Substitutions in a minibinder against a Nitrosospira response regulator receiver domain

The target was the response regulator receiver domain-containing protein from Nitrosospira sp. Nl5.

Target sequence: MDNDIPMLHILLAEDNPADVLLVREALNEAHIACNLHVMKDGEQVIQFIESLDADPAAPPLDMLLLDMHLPKRDGEEILNRLRSTEHYSQTPVIVMTASEAPRDYDDKKHITHYFRKPSSLSDYMQLGAIVREIAGNNCASSSRMGSAA

Starting binder: PSYEEIGYRLLEALMRDKDFEGKFDEMKMIVEEVMEDAKKYGSKDLYEYAEEKLREIEEREKQ

Modelled complex:
Amino acid sequence: MDNDIPMLHILLAEDNPADVLLVREALNEAHIACNLHVMKDGEQVIQFIESLDADPAAPPLDMLLLDMHLPKRDGEEILNRLRSTEHYSQTPVIVMTASEAPRDYDDKKHITHYFRKPSSLSDYMQLGAIVREIAGNNCASSSRMGSAA
Amino acid sequence: PSYEEIGYRLLEALMRDKDFEGKFDEMKMIVEEVMEDAKKYGSKDLYEYAEEKLREIEEREKQ
């Protein structure tokens, strides 16, 4: 079983510095090799996504970790822009939310996973396991009950 | 890992994080959140460790 994840490029859209540090620690705890791009308002996020999509020399974007409550541009606007890009329309998105959200994993909403920000530091580290699982499932389609590709 | 282990690791990461260099108010806010967690869970050791880091940040701020 291959548990090693290649170097990832992850965009973190979060304006709370404590949450930024917690995400970094969660990724480190899960041994995820990544370049973490941190943007603290929605306009920066959209500008970054647009610049990546327009630039053939830009790094890839493997995952978006998105706080829906950002200054300037909200998370719905960011999701719509990401999905309208030429190169990143399929990038996995983990929404990080303080509120209770439905846990239906609805890909029609362009959201791969909802992560409710927990009240305990130890529960926050579960984010790393979620990121590893999503990145490890880069193979297409049905792996749940059958053998992998 | 336990909440105490997470608190210690968070504080250790904070003190070495280049993205926080010179951002003393933001660093203090994080330390204070760990102190609040330590009080909530009754961890005197973590609380005292966080107080030590707060003093260290204040010393850096004076430089």

All structures and binding outcomes here were computed, and none was measured in an experiment.

Mutant 1. P1L+A13M+D17Y was made in the starting binder, the first parent (the best design so far). That binder could not be placed reliably on the target, so the old residues had no assignable partners. As I read it, the combination was a loss for predicted binding. The mutant could not be placed either, leaving no contacts to explain the result.

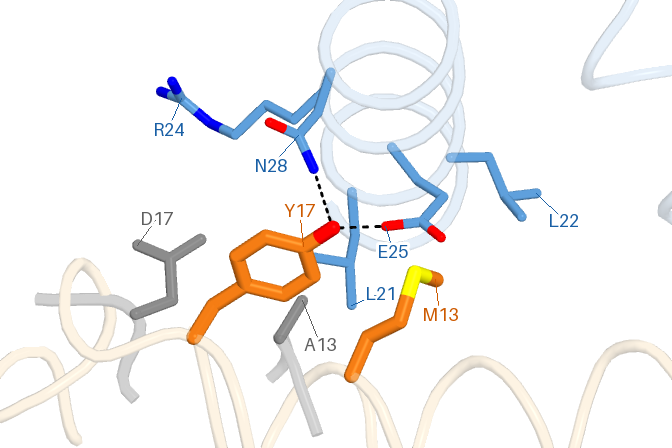
A13M and D17Y near target L21, L22, R24, E25 and N28, with old side chains in gray, new ones in orange and target residues in blue. Each close-up shows one of several predicted models, with close polar atoms joined by dashes; a bond that most other predictions lack is treated as absent in the text.

Mutant 2. I6F changed a helix 1 residue, again with no assignable partners. For I6F, predicted binding was much higher, and the mutant became the parent. The binder now took a defined position, with F6 against target L22, E25, A26, L121, Y124 and M125. The larger hydrophobic side chain probably filled enough of this mostly nonpolar patch to settle an otherwise weak interface.

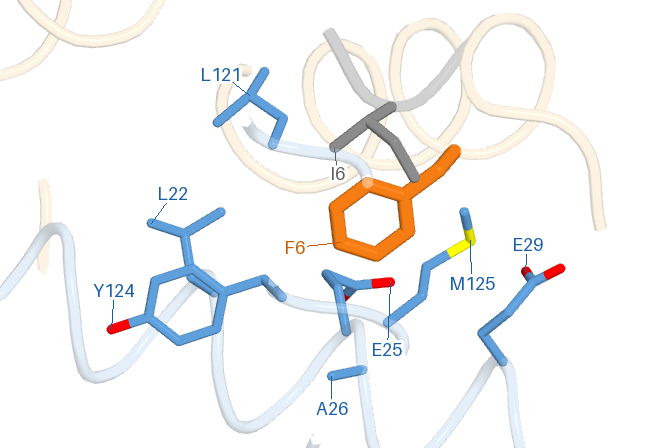
I6F with target L22, E25, A26, E29, L121, Y124 and M125.

Mutant 3. L10K+L14Y+E33D altered helices 1 and 2. Binder L10 had rested against target L21, L22 and E25, binder L14 against target L21, and binder E33 had grazed target L121. Placed in the parent, these substitutions shifted predicted binding very unfavorably. The model no longer settled on a binding position. A lysine charge among the target's leucines was a plausible cause, though it was not tested alone.

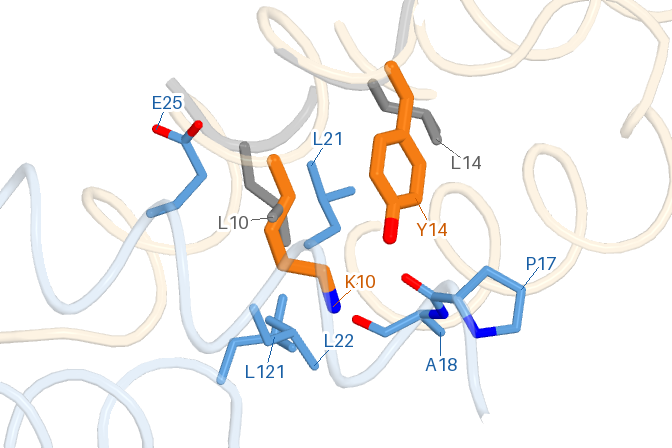
L10K and L14Y, laid onto the parent's pose, with target P17, A18, L21, L22, E25 and L121.

Mutant 4. In Y3A+L14K+I30A, the old Y3 had brushed target S122 and M125, L14 had met target L21, and I30 on helix 2 had covered target A18 and L21. The mutant's predicted affinity was lower than the parent's. Its placement became uncertain. Every substitution removed nonpolar bulk or added charge, so the combination probably left too little hydrophobic surface to hold the binder in place.

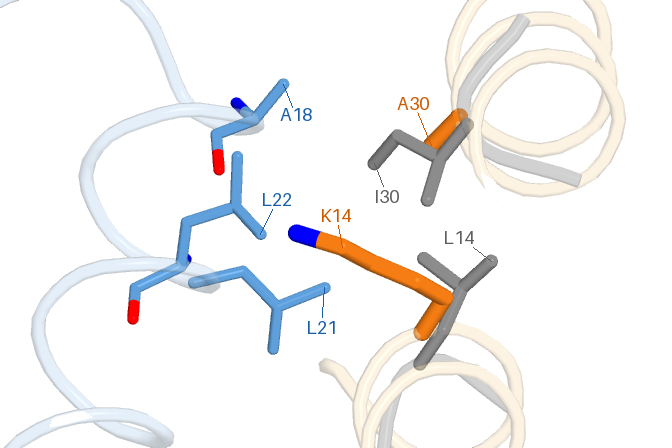
L14K and I30A, laid onto the parent's pose, with target A18, L21 and L22.

Mutant 5. P1M+S2D+D17E changed loop residues with only glancing contacts: P1 with target E29 and M125, S2 with target M125, and D17 with target L21. For predicted binding, the set was detrimental. Binder M1 lay against target M125, D2 skimmed target E29 and M125, and E17 skimmed target L21 and R24. Elsewhere, binder F20 gained target A18 and binder D37 gained target S120, while F6 lost target L22. Repulsion between binder D2 and target E29 may have contributed, but the contacts gave no clear explanation.

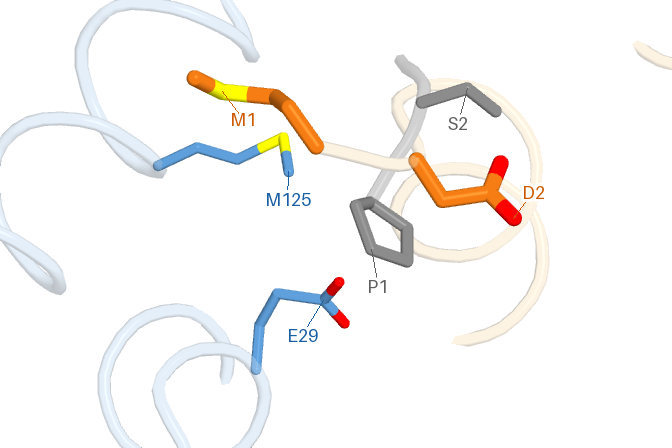
P1M and S2D with target E29 and M125.

Mutant 6. E33M replaced a helix 2 glutamate that only just reached target L121. For this mutant, predicted affinity rose, and it became the parent. M33 nestled against target L22, S119, S120, L121 and Y124. A flexible, uncharged side chain probably suited this largely nonpolar recess better than a carboxylate, which is costly to strip of water. The changes at binder F6, F20 and D37 seen in mutant 5 recurred, so they were unlikely to explain the gain.

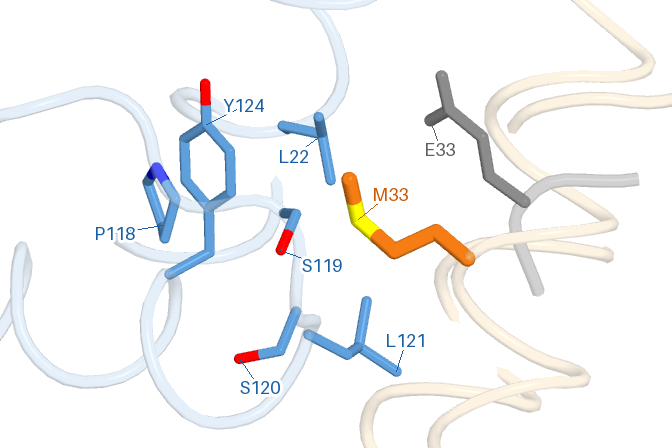
E33M with target L22, P118, S119, S120, L121 and Y124.

Mutant 7. R9G+D19V+E26K replaced charged residues. R9 on helix 1 had formed salt bridges with target E25 and E29, loop residue D19 had paired with target K40, and E26 on helix 2 had grazed target N16 and A18. I read the combination as a large loss for predicted binding. Binder G9 hardly reached target E25, V19 and K26 leaned on target P17, and binder Y41 lost a hydrogen bond to target S122. Removing the salt bridges was the likeliest cause, and glycine may also have loosened the helix.

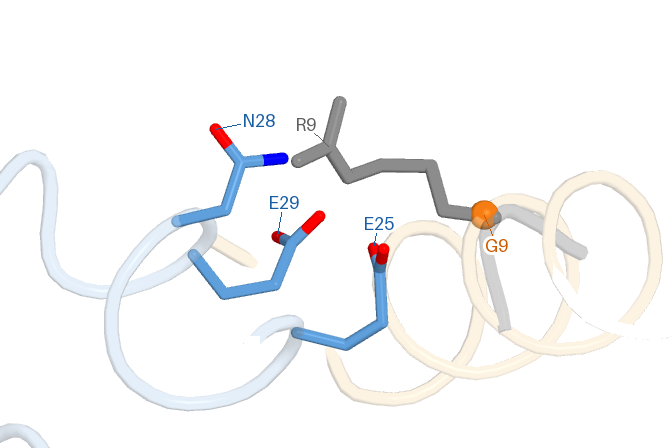
R9G with target E25, N28 and E29.

Mutant 8. R9K+L14F+D19L changed the same salt-bridging R9 and D19, along with L14, which had rested on target L21. For this set, predicted binding was much lower. Binder K9 paired only with target E29, F14 scarcely met target L21, and L19 had no lasting partner. Binder F6 also lost target A26. New contacts from binder L10, E26 and M29 to target L121, P17 and A18, respectively, did not compensate. The lost charge pairs with target E25 and K40 probably mattered, although no substitution was isolated.

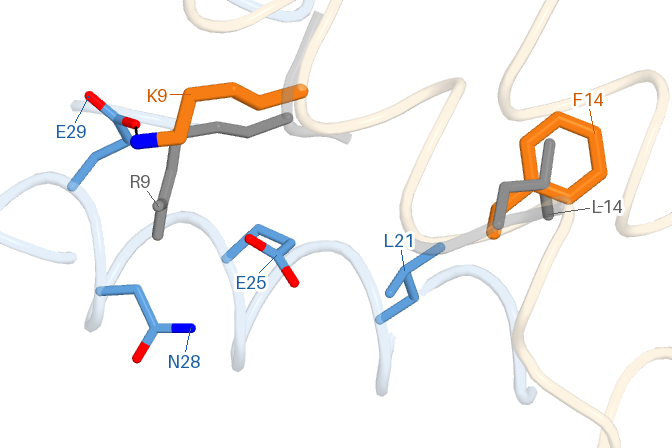
R9K and L14F with target L21, E25, N28 and E29.

Mutant 9. F6Y added a hydroxyl to the ring that lay against target E25, A26, E29, L121 and M125. Placed in the parent, it shifted predicted binding unfavorably. Y6 kept those contacts and added a hydrogen bond to the backbone of target L22. That bond perhaps failed to repay the cost of burying a polar group, suggesting that the site preferred a purely nonpolar side chain.

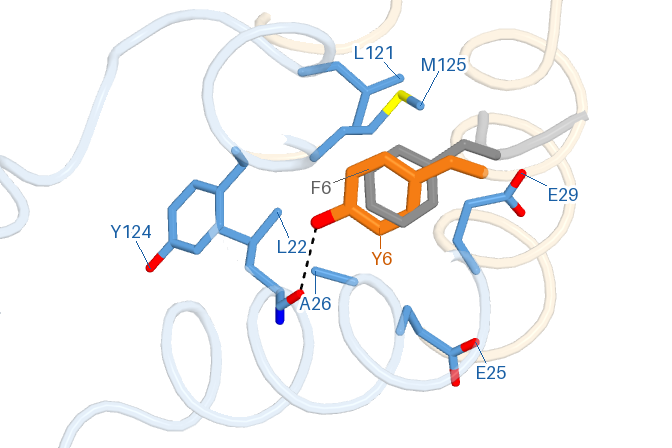
F6Y with target L22, E25, A26, E29, L121, Y124 and M125.

Mutant 10. M29I+I30A+M33Q reworked helix 2. M29 had brushed target A18, I30 had covered target A18 and L22, and M33 had filled the recess formed by target L22, S119, S120, L121 and Y124. The mutant's computed affinity was far below the parent's. No dependable binding position remained. Shortening binder residue 30 while making residue 33 polar probably weakened the hydrophobic cover over target L22, though the individual effects could not be separated.

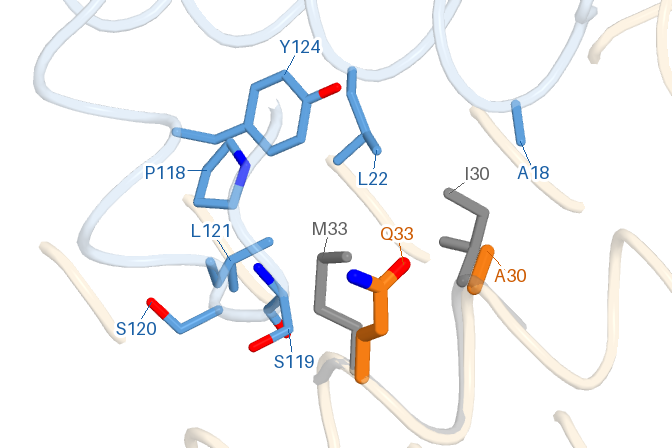
M33Q and I30A, laid onto the parent's pose, with target A18, L22, P118, S119, S120, L121 and Y124.

Mutant 11. In F6Y+A13L+E26D, the old F6 had contacted target E25, A26, E29, L121 and M125, A13 had sat against target E25, and E26 had grazed target N16 and A18. For predicted binding, the combination was strongly detrimental. Binder Y6 retained only target E29, L121 and M125, L13 stayed on target E25, and D26 met target P17. Binder L10 traded target L22 for L121, binder M33 lost target L121, and the salt bridge from binder D19 to target K40 disappeared. The drop exceeded that of F6Y alone, suggesting that the accompanying substitutions further disturbed the fit.

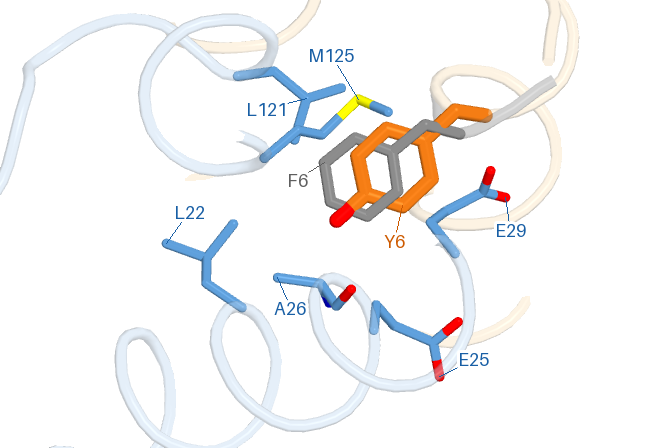
F6Y with target L22, E25, A26, E29, L121 and M125.

Mutant 12. F20W enlarged a loop residue that had lain across target P17, A18 and L21. For this mutant, predicted affinity fell sharply. W20 touched the same residues, but the neighboring binder D19 lost its salt bridge to target K40. The bulkier ring probably nudged the loop, costing a charge pair without reaching any new partner.

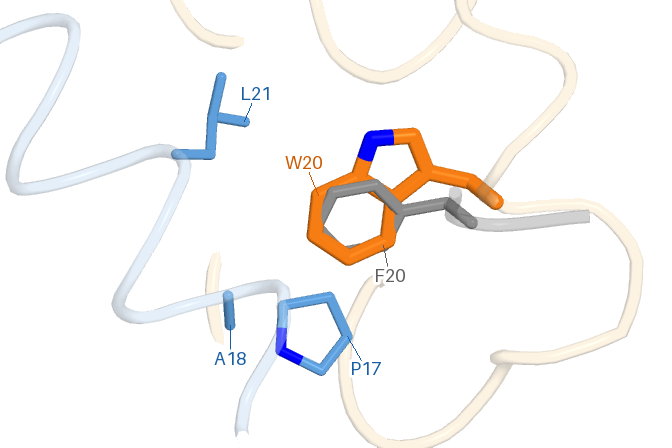
F20W with target P17, A18 and L21.

Mutant 13. R9Y replaced the arginine that bridged target E25 and E29. In my reading, it was a large loss for predicted binding. The binder shifted on the target, with Y9 hydrogen-bonded to target E25 and resting against target E25 and L121. Binder D17 and D19 paired with target R24, and binder M29 met target P17, but D19 left target K40 and F6 lost target E25 and A26. Taken with the glycine and lysine mutants, this suggested that arginine's charge and broad guanidinium group together helped position helix 1.

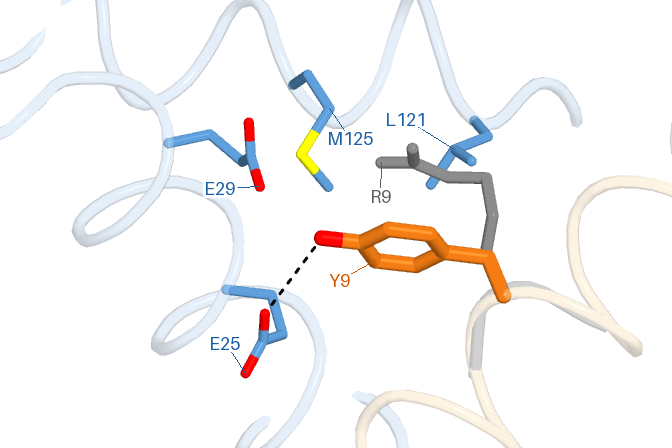
R9Y with target E25, E29, L121 and M125, the parent being laid onto the mutant's pose.

Mutant 14. F6I+E26Q+I30L restored the starting residue at position 6 and altered helix 2. F6 had touched target E25, A26, E29, L121 and M125, E26 had skimmed target N16 and A18, and I30 had covered target A18 and L22. For this set, predicted binding was higher, and the mutant became the parent. I6 kept the ring's partners except target A26, Q26 lay against target P17, and L30 against target L22. Binder L10 gained target L121 and binder A13 gained target L21, while binder L14 lost target L21 and binder D37 lost target S120 and a hydrogen bond to the target L121 backbone. No substitution could be credited alone. The ring at position 6 was evidently dispensable here, perhaps because M33 and the repacked helix 2 now supplied enough nonpolar contact.

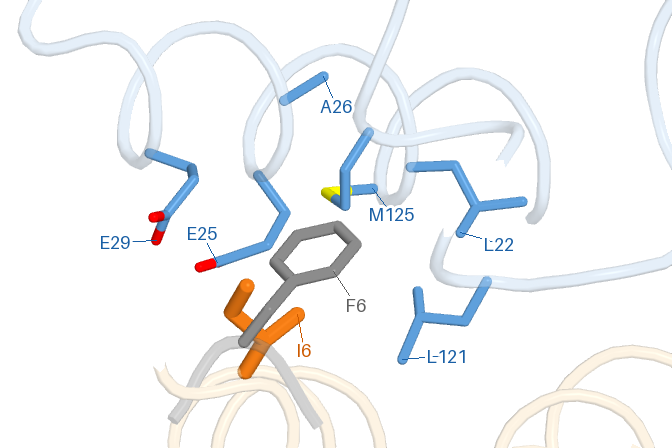
F6I with target L22, E25, A26, E29, L121 and M125.

Mutant 15. Q26Y+E36D+D37Q lay entirely in helix 2. Q26 had rested on target P17, E36 had no persistent partner, and D37 had touched target L121. Placed in the parent, the set shifted predicted binding favorably and was carried forward. Binder Y26 spanned target N16 and P17, while D36 stayed clear of the target. Q37 kept target L121 and hydrogen-bonded to the backbone of target S122, and binder Y3 gained target L121. A longer, neutral amide plausibly suited a site offering a leucine beside exposed backbone, though its share of the gain was not isolated.

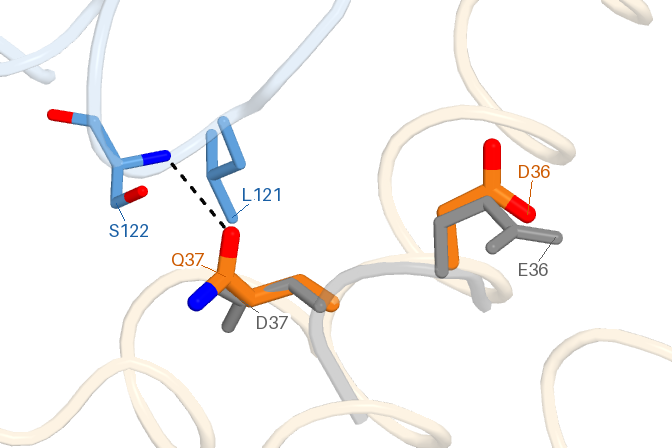
D37Q and E36D with target L121 and S122.

Mutant 16. In R16K+Y26Q+K44R, the old Y26 had covered target N16 and P17, while binder R16 in helix 1 and K44 in helix 3 had made no sustained contact. The mutant's predicted affinity was about the same as the parent's, and the parent was kept. Q26 reached the same target residues as the tyrosine, and binder K16 and R44 remained uninvolved. Position 26 therefore seemed not to need a ring, which hinted that the previous gain owed more to D37Q or E36D.

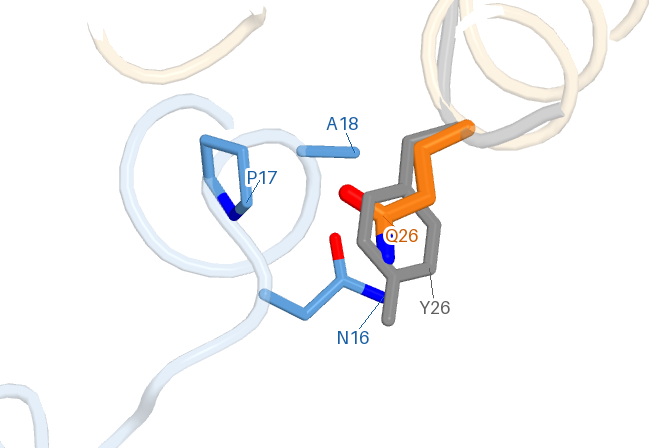
Y26Q with target N16, P17 and A18.

The best design overall was mutant 15, which differed from the start by E26Y+I30L+E33M+E36D+D37Q. Its predicted binding was far better than that of the start, and its interface was modelled with confidence.

Final binder: PSYEEIGYRLLEALMRDKDFEGKFDYMKMLVEMVMDQAKKYGSKDLYEYAEEKLREIEEREKQ

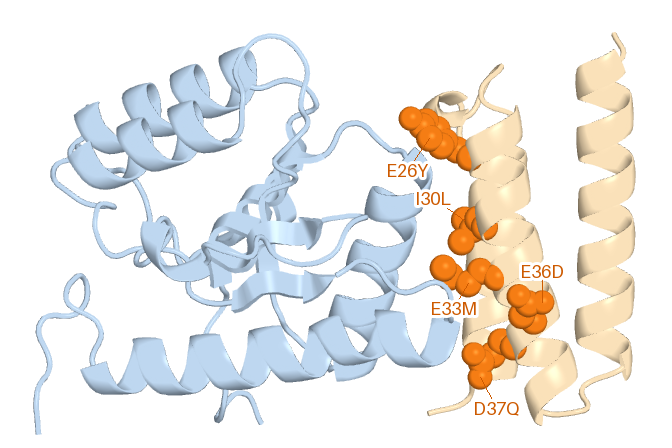
The whole final complex, with the target in pale blue, the binder in pale orange and side chains that differ from the start as orange spheres.

For this target, the predictions favored a nonpolar binder face over target L21, L22, L121 and M125. Binder position 6 took isoleucine or phenylalanine depending on its surroundings, with leucine at 10, leucine or isoleucine at 30 and methionine at 33 completing the center. Binder Y3 lay against target L121, S122 and M125, and the small A13 against target L21. At the end formed by target N16, P17 and A18, the favored binder residues were F20, K23 and either tyrosine or glutamine at 26. The favored polar contacts were binder R9 with target E25, binder D19 with target K40, and binder Q37 with the target S122 backbone.

The predictions argued against tyrosine at binder position 6, tryptophan at 20, and replacing R9. On the weaker evidence of combined substitutions, they also argued against removing the D19 charge, putting charged or polar residues at 10 or 33, and trimming position 30 to alanine.